# Reading an Antibody Interface on an AraC-Type Domain, Substitution by Substitution

Target, an HTH araC/xylS-type domain-containing protein from Bacillota: MDWMQGMSNAIDFMEAYLLEPIDVDAIARQAGSSTFHFMRMFNMLTGFTVGEYIRNRRLTLAGSELALSDAKVIDVALKYGYETHESFTKAFRQFHGITPSAARKLSAPPKSIGKL

Starting binder, an antibody Fv with a heavy and a light chain: VH: DVQLQESGPSLVKPSQTLSLTCSVTGDSIRTKILSWIRKFPGNRLEYMGYVFSDSSTNYNPSLKSRISITRDTSKNQYYLDLNSVTTEDTATYYCANRPLDYWGQGTLVTVSA VL: DIVLTQSPATLSVTPGNSVSLSCRASQSVSNLLHWYQQKSHESPRLLIKAAFDRESGIPSRFSGSGSGTDFTLSINSVETEDFGMYFCQQRRSDPYTFGGGTKLEIK

Predicted structure:
Amino acid sequence: MDWMQGMSNAIDFMEAYLLEPIDVDAIARQAGSSTFHFMRMFNMLTGFTVGEYIRNRRLTLAGSELALSDAKVIDVALKYGYETHESFTKAFRQFHGITPSAARKLSAPPKSIGKL
Amino acid sequence: DVQLQESGPSLVKPSQTLSLTCSVTGDSIRTKILSWIRKFPGNRLEYMGYVFSDSSTNYNPSLKSRISITRDTSKNQYYLDLNSVTTEDTATYYCANRPLDYWGQGTLVTVSA
Amino acid sequence: DIVLTQSPATLSVTPGNSVSLSCRASQSVSNLLHWYQQKSHESPRLLIKAAFDRESGIPSRFSGSGSGTDFTLSINSVETEDFGMYFCQQRRSDPYTFGGGTKLEIK
Repeated sequence: MDWMQGMSNAIDFMEAYLLEPIDVDAIARQAGSSTFHFMRMFNMLTGFTVGEYIRNRRLTLAGSELALSDAKVIDVALKYGYETHESFTKAFRQFHGITPSAARKLSAPPKSIGKL
Repeated sequence: DVQLQESGPSLVKPSQTLSLTCSVTGDSIRTKILSWIRKFPGNRLEYMGYVFSDSSTNYNPSLKSRISITRDTSKNQYYLDLNSVTTEDTATYYCANRPLDYWGQGTLVTVSA
Repeated sequence: DIVLTQSPATLSVTPGNSVSLSCRASQSVSNLLHWYQQKSHESPRLLIKAAFDRESGIPSRFSGSGSGTDFTLSINSVETEDFGMYFCQQRRSDPYTFGGGTKLEIK
């Protein structure tokens, strides 16, 4: 497995498991790498830690869902891995610059980070 | 440990609605994603669809408007409704988590006049 | 829909010998191809996720390989408990699809 294919496998795996618990060891195995080495290489290539990438992708999708659907804020928070409304609102505001309630009033998604 | 169990009628007449329940024990379904899969005579498997923790769904287009997957967190249950069944809907029906690493036992539903 | 073609449809093997089961996808599924075993009167059991990642509790004689469109499940030194149906499944694109299966039977 070459290095570019390994990274592509890891990204595809992360996207497929975004709404599941994070298993960094499984992600690294998809890249054919130790966990430590994978996390270093991922950060060097993408500018994100693995955790940052997953969190930002989840918040991007959450923003889209709030802006484009009638889903309740607490339900979206739980779907994207936040246990409380408060923790979700804090993370969402830090990432999007607006509250979840404000994002609901938009007709288009707020800040987005696409799949790499 | 988490367990999934399908239940419902084993015989349904053509044109009726097939209704099944997936009961979950050992964990709350509040944050979970659940899939329905069926196995036809002849060993063909079909992924029917799944329901997210916010009750939104993703259905196999082959089932179009005939399928409904719902849930009730207070009963810790998921439901499958399949409308306007024909004999071609005869299959063993399974519920499973979205990654498909936990499956129920399956329940055979025969559609016959 | 992504069609998964499994071959052979039936594979007869003497216990102790090794076998390979093929799954070919009609378009790339990346590494998002999964392998299941189903014995008579049982539910499917996940063996390998994401092409090669063996699930916990699965014997090491099972291994997976491939990416994109061509995938293989290998069983080294088949044991009598291994006989049954084997299915591949993709979760790259909705709707998720299964292969038609390979029946592994005693020779």

The target sequence may be one domain of a longer protein. Domains of this family typically bind DNA. Binder residues are always called heavy or light here, and each chain is numbered sequentially from its first residue.

The starting antibody sits across several target helices and nearby loops. Its light chain covers Asn9, Asp12, Phe13 and Ala16, along with Arg29 and Gln30. Its heavy chain reaches Leu19 and Glu20, then Glu65, Leu78 and Lys79. The surface mixes greasy patches with charges of both signs.

Neither the structures nor the changes in binding were measured; all of them are computed predictions. The starting antibody is the first reference. A candidate that improves on the reference replaces it; otherwise the reference stays.

## Heavy threonine 31 to proline, light lysine 49 to arginine

What happens when heavy threonine 31, in CDR-H1, becomes proline and light lysine 49, in the framework, becomes arginine?

The pair is predicted to destabilize the complex, so the reference stays. Heavy Thr31 rests against target Leu78, and proline keeps no steady contact there. Light Lys49 only grazes target Tyr17, while Arg49 ends up near target Arg29. Two positive charges side by side plausibly cost something, though the two substitutions are not separated. Heavy Ile33 also loses target Leu19.

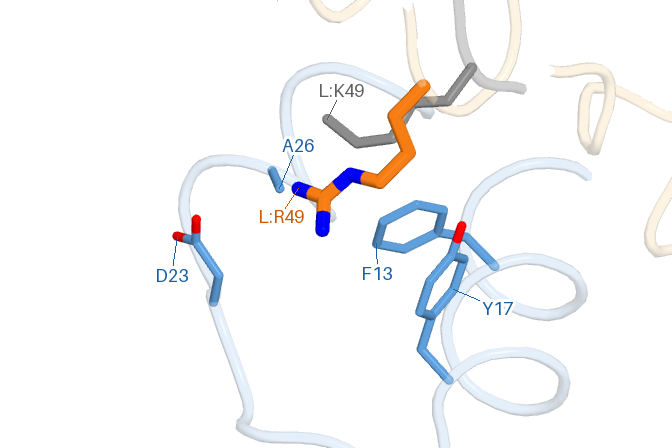
Close-up of light lysine 49 to arginine, with the old side chain in gray, the new one in orange and target residues Phe13, Tyr17, Asp23 and Ala26 in blue. The close-ups each come from a single predicted structure, whose polar contacts are dashed; a bond that most other predictions lack is treated as absent in the text.

## Heavy serine 53 to aspartate, light aspartate 53 to glutamate, light arginine 92 to isoleucine

How does the reference respond to aspartate at heavy serine 53 (CDR-H2), glutamate at light aspartate 53 (CDR-L2) and isoleucine at light arginine 92 (CDR-L3)?

Predicted affinity decreases sharply, and the reference stays. The model offers no dependable interface for this candidate, so only the old contacts can be read. Light Asp53 forms a salt bridge with target Arg29. Light Arg92 forms one with target Asp12, despite having target Lys115 nearby. Uncharged isoleucine cannot replace that second bridge, which may be part of the loss.

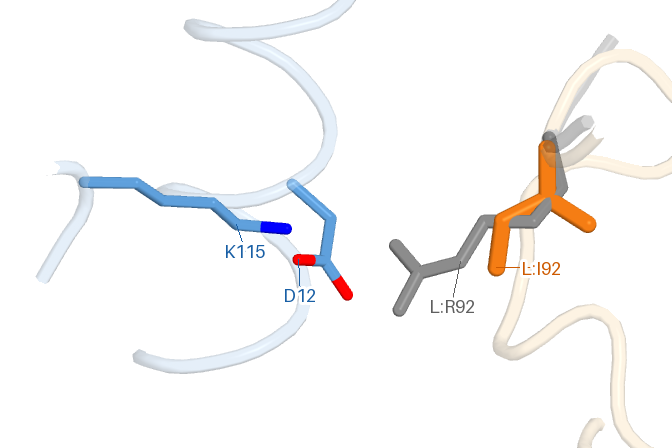
Close-up of light arginine 92 to isoleucine, the variant laid onto the earlier design's pose, with target residues Asp12 and Lys115.

## Heavy proline 99 to threonine, light asparagine 31 to glutamine

Does anything change when heavy proline 99, in CDR-H3, becomes threonine and light asparagine 31, in CDR-L1, becomes glutamine?

The modelled interaction stays about as strong as before, and the reference is kept. Heavy Thr99 still touches target Glu20 and adds Tyr17. Light Gln31, like the asparagine, hydrogen-bonds to target Asn9 and Gln30. Elsewhere, light Arg92 loses its salt bridge with target Asp12, while light Leu32 gains Phe13. Gains and losses may roughly cancel.

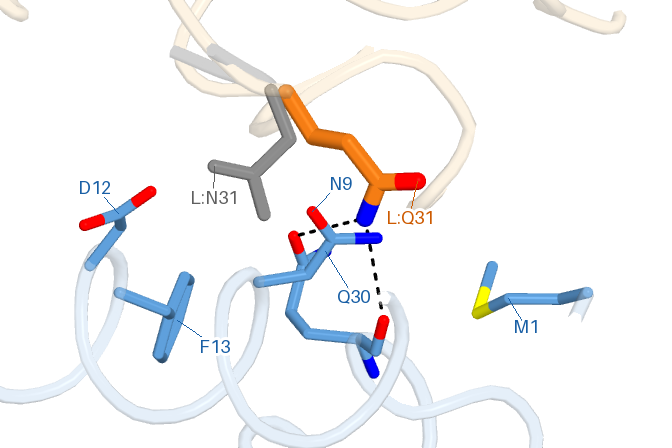
Close-up of light asparagine 31 to glutamine, with target residues Met1, Asn9, Asp12, Phe13 and Gln30.

## Heavy phenylalanine 52 to glutamine, heavy serine 53 to glutamate, light asparagine 31 to glutamine

What if light asparagine 31 again becomes glutamine, now alongside two CDR-H2 substitutions, heavy phenylalanine 52 to glutamine and heavy serine 53 to glutamate?

This candidate is predicted to destabilize the complex severely, leaving the reference in place. No reliable pose emerges from the model. In the reference, heavy Phe52 lies against target Leu19 and Lys79, and polar glutamine is a poor substitute for that greasy ring. The light-chain change was tolerated in the previous candidate, so suspicion falls on the heavy pair, without singling out either one.

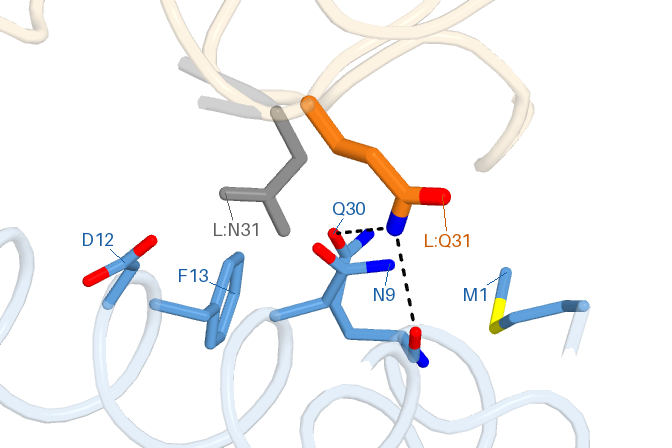
Close-up of light asparagine 31 to glutamine, with target residues Met1, Asn9, Asp12, Phe13 and Gln30.

## Heavy threonine 31 to asparagine, light phenylalanine 52 to threonine

Can heavy threonine 31 (CDR-H1) become asparagine while light phenylalanine 52 (CDR-L2) becomes threonine?

The modelled interaction gets much weaker, and the reference stays. Again the new interface cannot be trusted in detail. Light Phe52 covers target Arg29 and Gln30, while heavy Thr31 touches target Leu78. Threonine is far smaller than phenylalanine and probably covers less of the target, but the asparagine could also contribute.

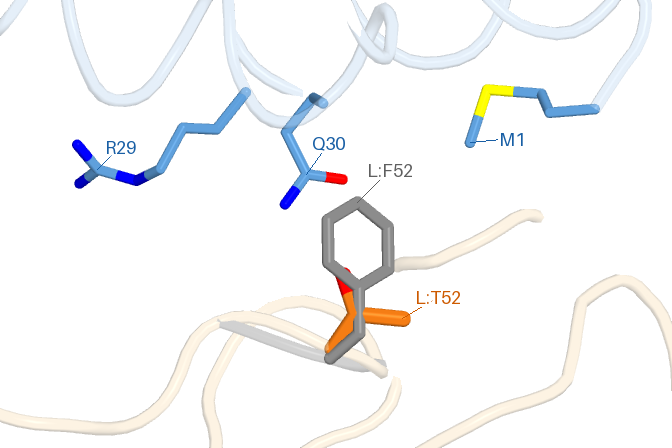
Close-up of light phenylalanine 52 to threonine, the variant laid onto the earlier design's pose, with target residues Met1, Arg29 and Gln30.

## Heavy leucine 34 to tryptophan, light aspartate 94 to glutamate

What follows from tryptophan at heavy leucine 34, in CDR-H1, and glutamate at light aspartate 94, in CDR-L3?

This pair is expected to enhance affinity, and the candidate becomes the new reference. Neither position steadily touches the target, before or after. Around them, heavy Asp54 now meets target Asp75 and light Asp53 sits closer against Arg29, while heavy Thr31 lets go of Leu78. These contacts do not explain the gain, nor do they show which substitution matters.

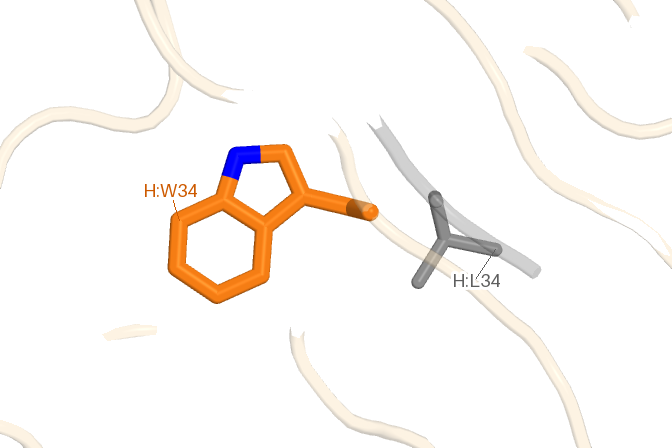
Close-up of heavy leucine 34 to tryptophan, with no target residue close enough to be drawn.

## Heavy lysine 32 to methionine, heavy proline 99 to lysine, light phenylalanine 52 to asparagine

How does the new reference take methionine at heavy lysine 32 (CDR-H1), lysine at heavy proline 99 (CDR-H3) and asparagine at light phenylalanine 52 (CDR-L2)?

Predicted affinity decreases by a wide margin, so the reference is unchanged. The model settles on no dependable arrangement. Heavy Pro99 touches target Glu20, and light Phe52 covers target Arg29 and Gln30; heavy Lys32 does little more than brush Pro21. Asparagine is smaller and more polar than phenylalanine, which may contribute. The three effects remain tangled.

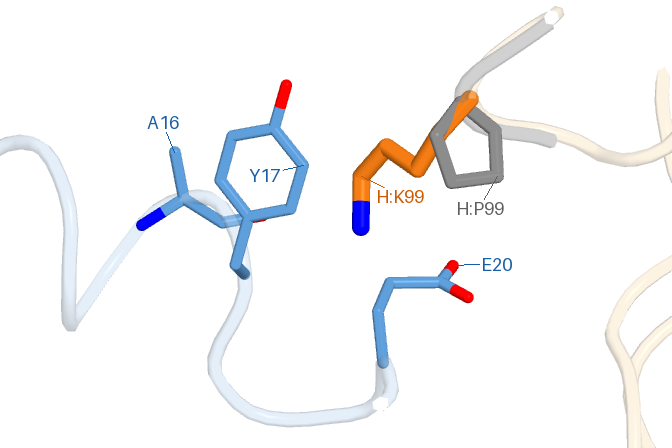
Close-up of heavy proline 99 to lysine, the variant laid onto the earlier design's pose, with target residues Ala16, Tyr17 and Glu20.

## Heavy serine 55 to threonine, heavy proline 99 to threonine, light asparagine 31 to glutamine

What if heavy proline 99 to threonine and light asparagine 31 to glutamine return, joined by heavy serine 55 to threonine in CDR-H2?

The trio is predicted to stabilize the complex, and this candidate becomes the reference. Heavy Ser55 has no steady target contact, whereas Thr55 rests against target Asp70 and hydrogen-bonds to the backbone of Ala71. Heavy Thr99 keeps Glu20, and light Gln31 keeps Asn9 and Gln30. Heavy Phe52 also picks up Asp75 and Leu78. The other two substitutions made no clear difference in the starting antibody, so Thr55 is a plausible contributor, though the background has changed since.

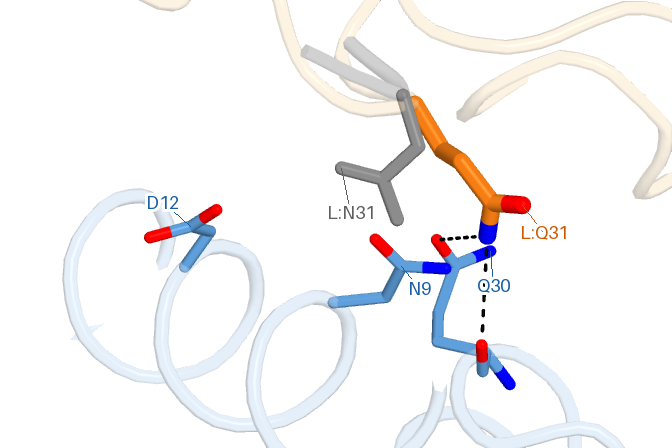
Close-up of light asparagine 31 to glutamine, with target residues Asn9, Asp12 and Gln30.

## Heavy arginine 30 to lysine, heavy isoleucine 33 to tyrosine, heavy phenylalanine 52 to tyrosine

Do conservative-looking changes pass: heavy arginine 30 to lysine and isoleucine 33 to tyrosine in CDR-H1, with phenylalanine 52 to tyrosine in CDR-H2?

They are expected to reduce affinity, and the reference holds. Heavy Lys30 loses the target Leu78 contact that arginine makes. Tyr33 keeps Leu19. Tyr52 hydrogen-bonds to the backbone of Leu78 and Lys79 but gives up Asp75. Nearby, heavy Thr55 loses Asp70 and Ala71, and heavy Arg71 loses its salt bridge with Asp75. The new hydrogen bonds probably do not repay these losses.

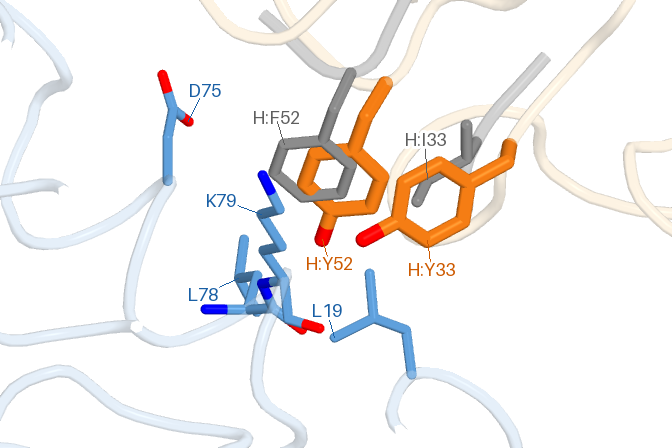
Close-up of heavy phenylalanine 52 to tyrosine and heavy isoleucine 33 to tyrosine, with target residues Leu19, Asp75, Leu78 and Lys79.

## Light leucine 32 to aspartate, light phenylalanine 52 to isoleucine

What becomes of the reference when light leucine 32 (CDR-L1) turns into aspartate and light phenylalanine 52 (CDR-L2) into isoleucine?

The complex is predicted to be strongly destabilized, and the reference stays. The new interface is too uncertain to read. Light Leu32 lies among target Asp12, Phe13 and Ala16. Aspartate would bring a negative charge to a largely greasy spot beside an acidic residue, a likely penalty. Isoleucine, smaller than phenylalanine, may add to it.

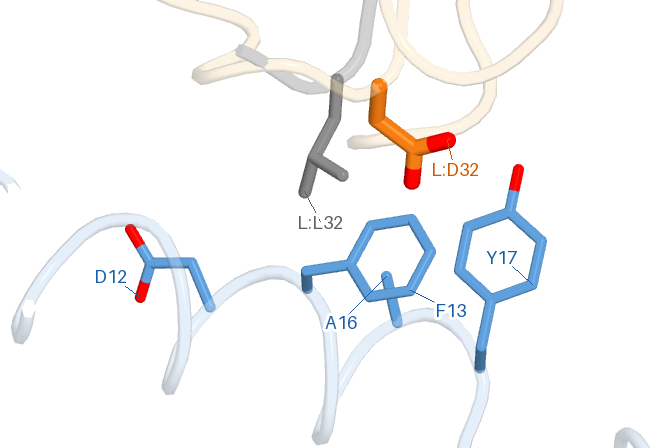
Close-up of light leucine 32 to aspartate, with target residues Asp12, Phe13, Ala16 and Tyr17.

## Heavy serine 56 to aspartate, light arginine 92 to glycine

Is aspartate at heavy serine 56, in CDR-H2, compatible with glycine at light arginine 92, in CDR-L3?

The modelled interaction gets weaker, so the reference remains. Heavy Ser56 hydrogen-bonds to target Glu65 and Lys79. Asp56 forms a salt bridge with Lys79 but sits near the like-charged Glu65. Light Gly92 touches nothing steadily, ending the salt bridge with Asp12. That lost bridge may outweigh the new one, although heavy Ile33 and Thr55 lose contacts too.

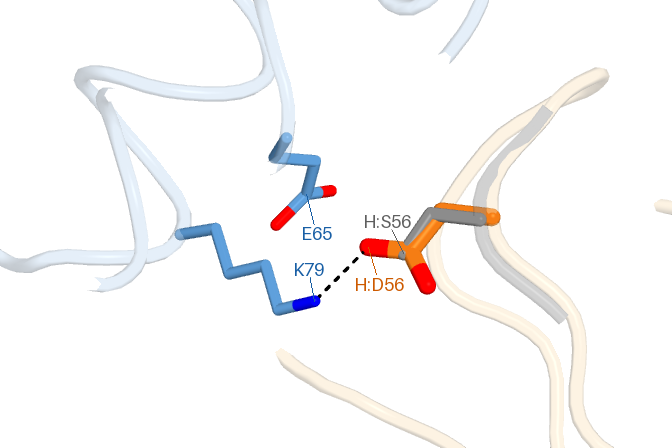
Close-up of heavy serine 56 to aspartate, with target residues Glu65 and Lys79.

## Heavy serine 53 to tyrosine, heavy threonine 99 to asparagine

How does the reference fare with tyrosine at heavy serine 53 (CDR-H2) and asparagine at heavy threonine 99 (CDR-H3)?

Predicted affinity drops heavily, and nothing is carried forward. Heavy Ser53 touches target Asp75, whereas Tyr53 leans on Leu78 instead. Heavy Asn99 makes only slight contact with Tyr17 and Glu20, where threonine held Glu20 steadily. Heavy Arg30 loses Leu78, Ile33 loses Leu19, and Phe52 swaps Asp75 for Leu19. The bulky tyrosine may crowd its neighbors, but asparagine's share is unknown.

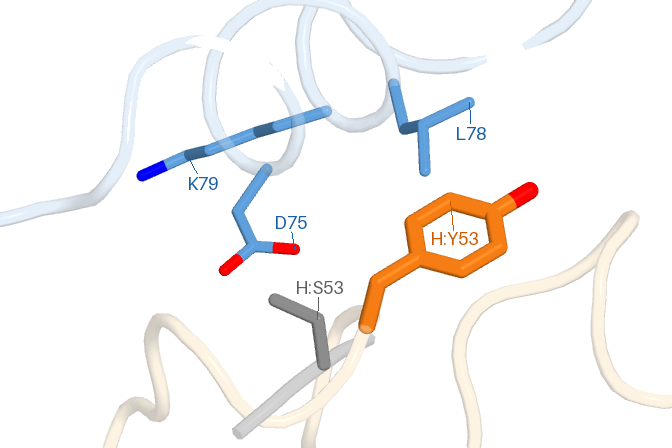
Close-up of heavy serine 53 to tyrosine, the old binder laid onto the new pose, with target residues Asp75, Leu78 and Lys79.

## Light serine 30 to arginine, light lysine 49 to isoleucine, light aspartate 53 to glutamine

What do three light-chain substitutions do together: serine 30 to arginine in CDR-L1, lysine 49 to isoleucine in the framework and aspartate 53 to glutamine in CDR-L2?

The trio is predicted to destabilize the complex greatly, and the reference stands. Light Arg30 gains a salt bridge with target Asp12 but sits near like-charged Lys115. Ile49 trades Tyr17 for Phe13. Gln53 hydrogen-bonds to Gln30, yet without a charge it cannot keep the salt bridge with Arg29. That loss is a reasonable suspect, not a proven one.

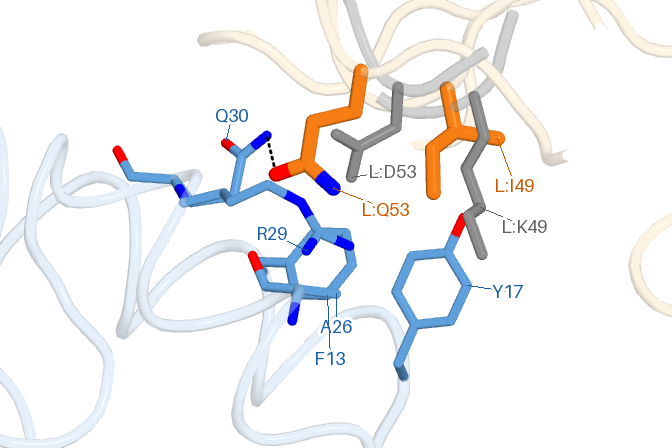
Close-up of light aspartate 53 to glutamine and light lysine 49 to isoleucine, with target residues Phe13, Tyr17, Ala26, Arg29 and Gln30.

## Heavy isoleucine 33 to asparagine, light serine 30 to asparagine, light phenylalanine 52 to tyrosine

Can the reference absorb asparagine at heavy isoleucine 33 (CDR-H1) and light serine 30 (CDR-L1), plus tyrosine at light phenylalanine 52 (CDR-L2)?

Affinity is expected to fall far, so the reference is retained. Heavy Asn33 exchanges its greasy contact with target Leu19 for hydrogen bonds to that residue's backbone and to Glu20. Light Asn30 still hydrogen-bonds to Asp12 but packs less well. Light Tyr52 keeps Gln30 and loses Arg29. Heavy Phe52 also leaves Asp75 and Leu78. Added polarity may not make up for the lost packing.

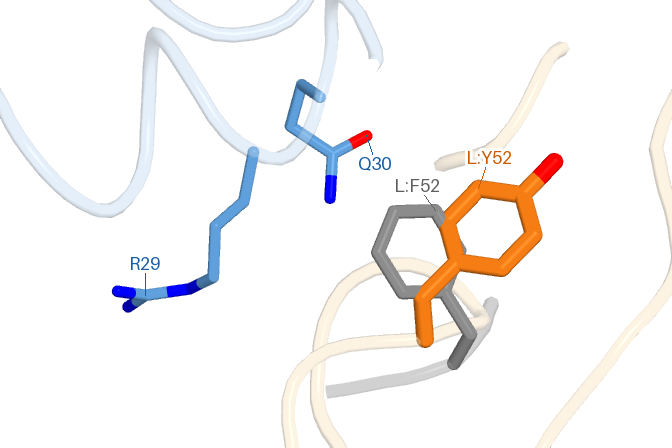
Close-up of light phenylalanine 52 to tyrosine, with target residues Arg29 and Gln30.

## Heavy phenylalanine 52 to glycine, heavy threonine 55 to serine

What does CDR-H2 lose, if anything, when heavy phenylalanine 52 becomes glycine and heavy threonine 55 becomes serine?

The modelled interaction gets far weaker, and the reference stays. Heavy Phe52 spans target Asp75, Leu78 and Lys79; glycine, with no side chain to offer, touches none of them steadily. Ser55 makes only faint contact with Asp70 and Ala71, which threonine held firmly. Both losses probably count, in unknown proportion.

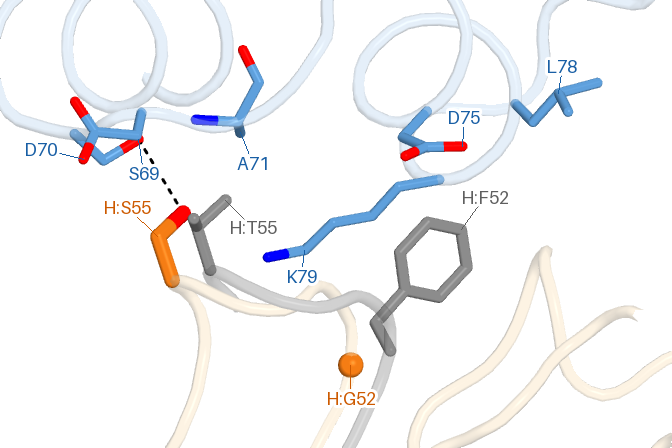
Close-up of heavy threonine 55 to serine and heavy phenylalanine 52 to glycine, with target residues Ser69, Asp70, Ala71, Asp75, Leu78 and Lys79.

## Heavy aspartate 54 to serine, light arginine 91 to serine

What is the effect of serine at both heavy aspartate 54, in CDR-H2, and light arginine 91, in CDR-L3?

Predicted affinity increases, and this candidate becomes the reference. Heavy residue 54 has no steady target contact in either form. Light Arg91 hydrogen-bonds to target Tyr17, and Ser91 does not. Heavy Ile33 also loses Leu19, and heavy Thr55 loses its hydrogen bond to the Ala71 backbone. On contacts alone this looks like a loss, so the gain goes unexplained.

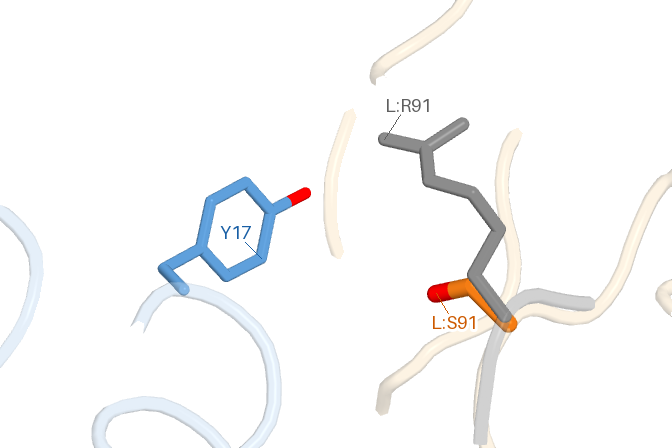
Close-up of light arginine 91 to serine, with target residue Tyr17.

## Light leucine 32 to tyrosine, light alanine 50 to glycine

Does the reference accept tyrosine at light leucine 32 (CDR-L1) together with glycine at light alanine 50 (CDR-L2)?

The pair is predicted to destabilize the complex strongly, and the reference stays. No trustworthy new pose is available. Light Leu32 nestles against target Phe13 and Ala16. Light Ala50 also touches Phe13, and its backbone hydrogen-bonds to Gln30. Tyrosine may simply be too large where leucine fits, though the glycine is not cleared.

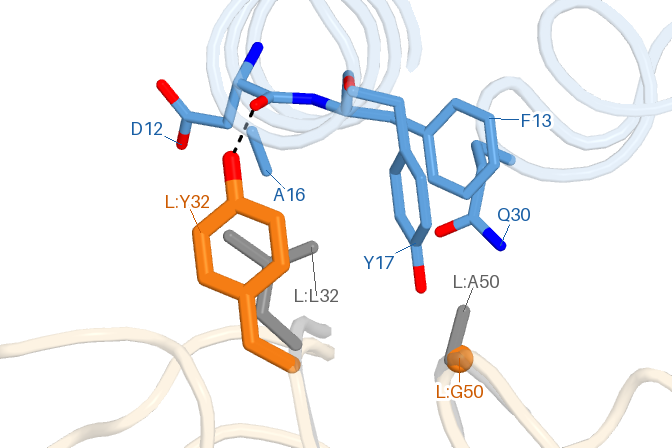
Close-up of light leucine 32 to tyrosine and light alanine 50 to glycine, with target residues Asp12, Phe13, Ala16, Tyr17 and Gln30.

## Heavy serine 56 to threonine, light arginine 92 to glutamate

What happens with threonine at heavy serine 56, in CDR-H2, and glutamate at light arginine 92, in CDR-L3?

Affinity is expected to be greatly reduced, and the reference is kept. Heavy Ser56 hydrogen-bonds to target Lys79, while Thr56 only skims Glu65 and Lys79. Light Glu92 reverses the charge that pairs with Asp12, so the salt bridge goes, a likely cost. Light Ser30, Gln31 and Leu32 each lose a contact as well.

## The best design

The best design overall is the candidate that brought serine to heavy 54 and light 91. It also carries heavy Trp34, Thr55 and Thr99, and light Gln31 and Glu94. Its predicted affinity is far higher than the starting antibody's.

Final binder: VH: DVQLQESGPSLVKPSQTLSLTCSVTGDSIRTKIWSWIRKFPGNRLEYMGYVFSSTSTNYNPSLKSRISITRDTSKNQYYLDLNSVTTEDTATYYCANRTLDYWGQGTLVTVSA VL: DIVLTQSPATLSVTPGNSVSLSCRASQSVSQLLHWYQQKSHESPRLLIKAAFDRESGIPSRFSGSGSGTDFTLSINSVETEDFGMYFCQQSRSEPYTFGGGTKLEIK

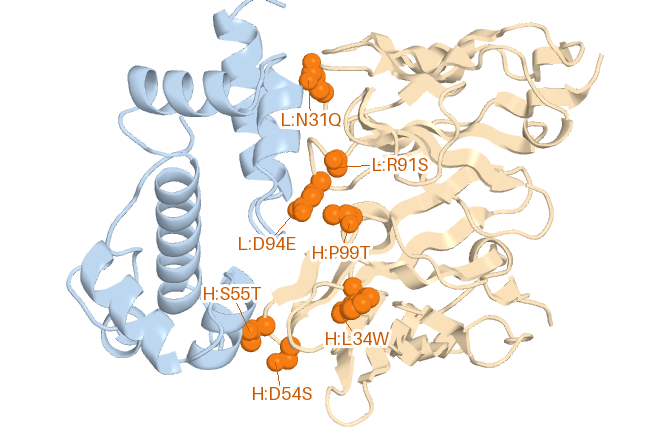
The whole final complex, with the target in pale blue, the binder in pale orange and the side chains that differ from the start as orange spheres.

## What this target wants from a binder

The predictions favor a light chain that keeps its charges matched. Arg92 faces target Asp12, and isoleucine, glycine and glutamate there all accompany losses. Asp53 faces target Arg29, and even glutamate arrives in a failing group, so negative charge alone may not suffice. Between them, the predictions favor a mid-sized greasy residue at light 32, against Phe13 and Ala16, and phenylalanine at light 52, over Arg29 and Gln30. Light 31 can be glutamine, hydrogen-bonding to Asn9 and Gln30.

On the heavy chain, Phe52 anchors the contact with Asp75, Leu78 and Lys79; glutamine, tyrosine and glycine all appear in weaker candidates. Threonine at 55 suits Asp70 and Ala71, small serine suits 53 and 56, and threonine is accepted at 99 beside Glu20.

What to avoid, on these predictions, is a like charge beside Arg29, polar or shrunken replacements for the two Phe52 residues, and bulk at heavy 53. Most substitutions were tried in groups, so these are leanings, not isolated effects. The gains involving heavy 34 and 54 and light 91 and 94 are a reminder that contacts alone do not explain every predicted improvement.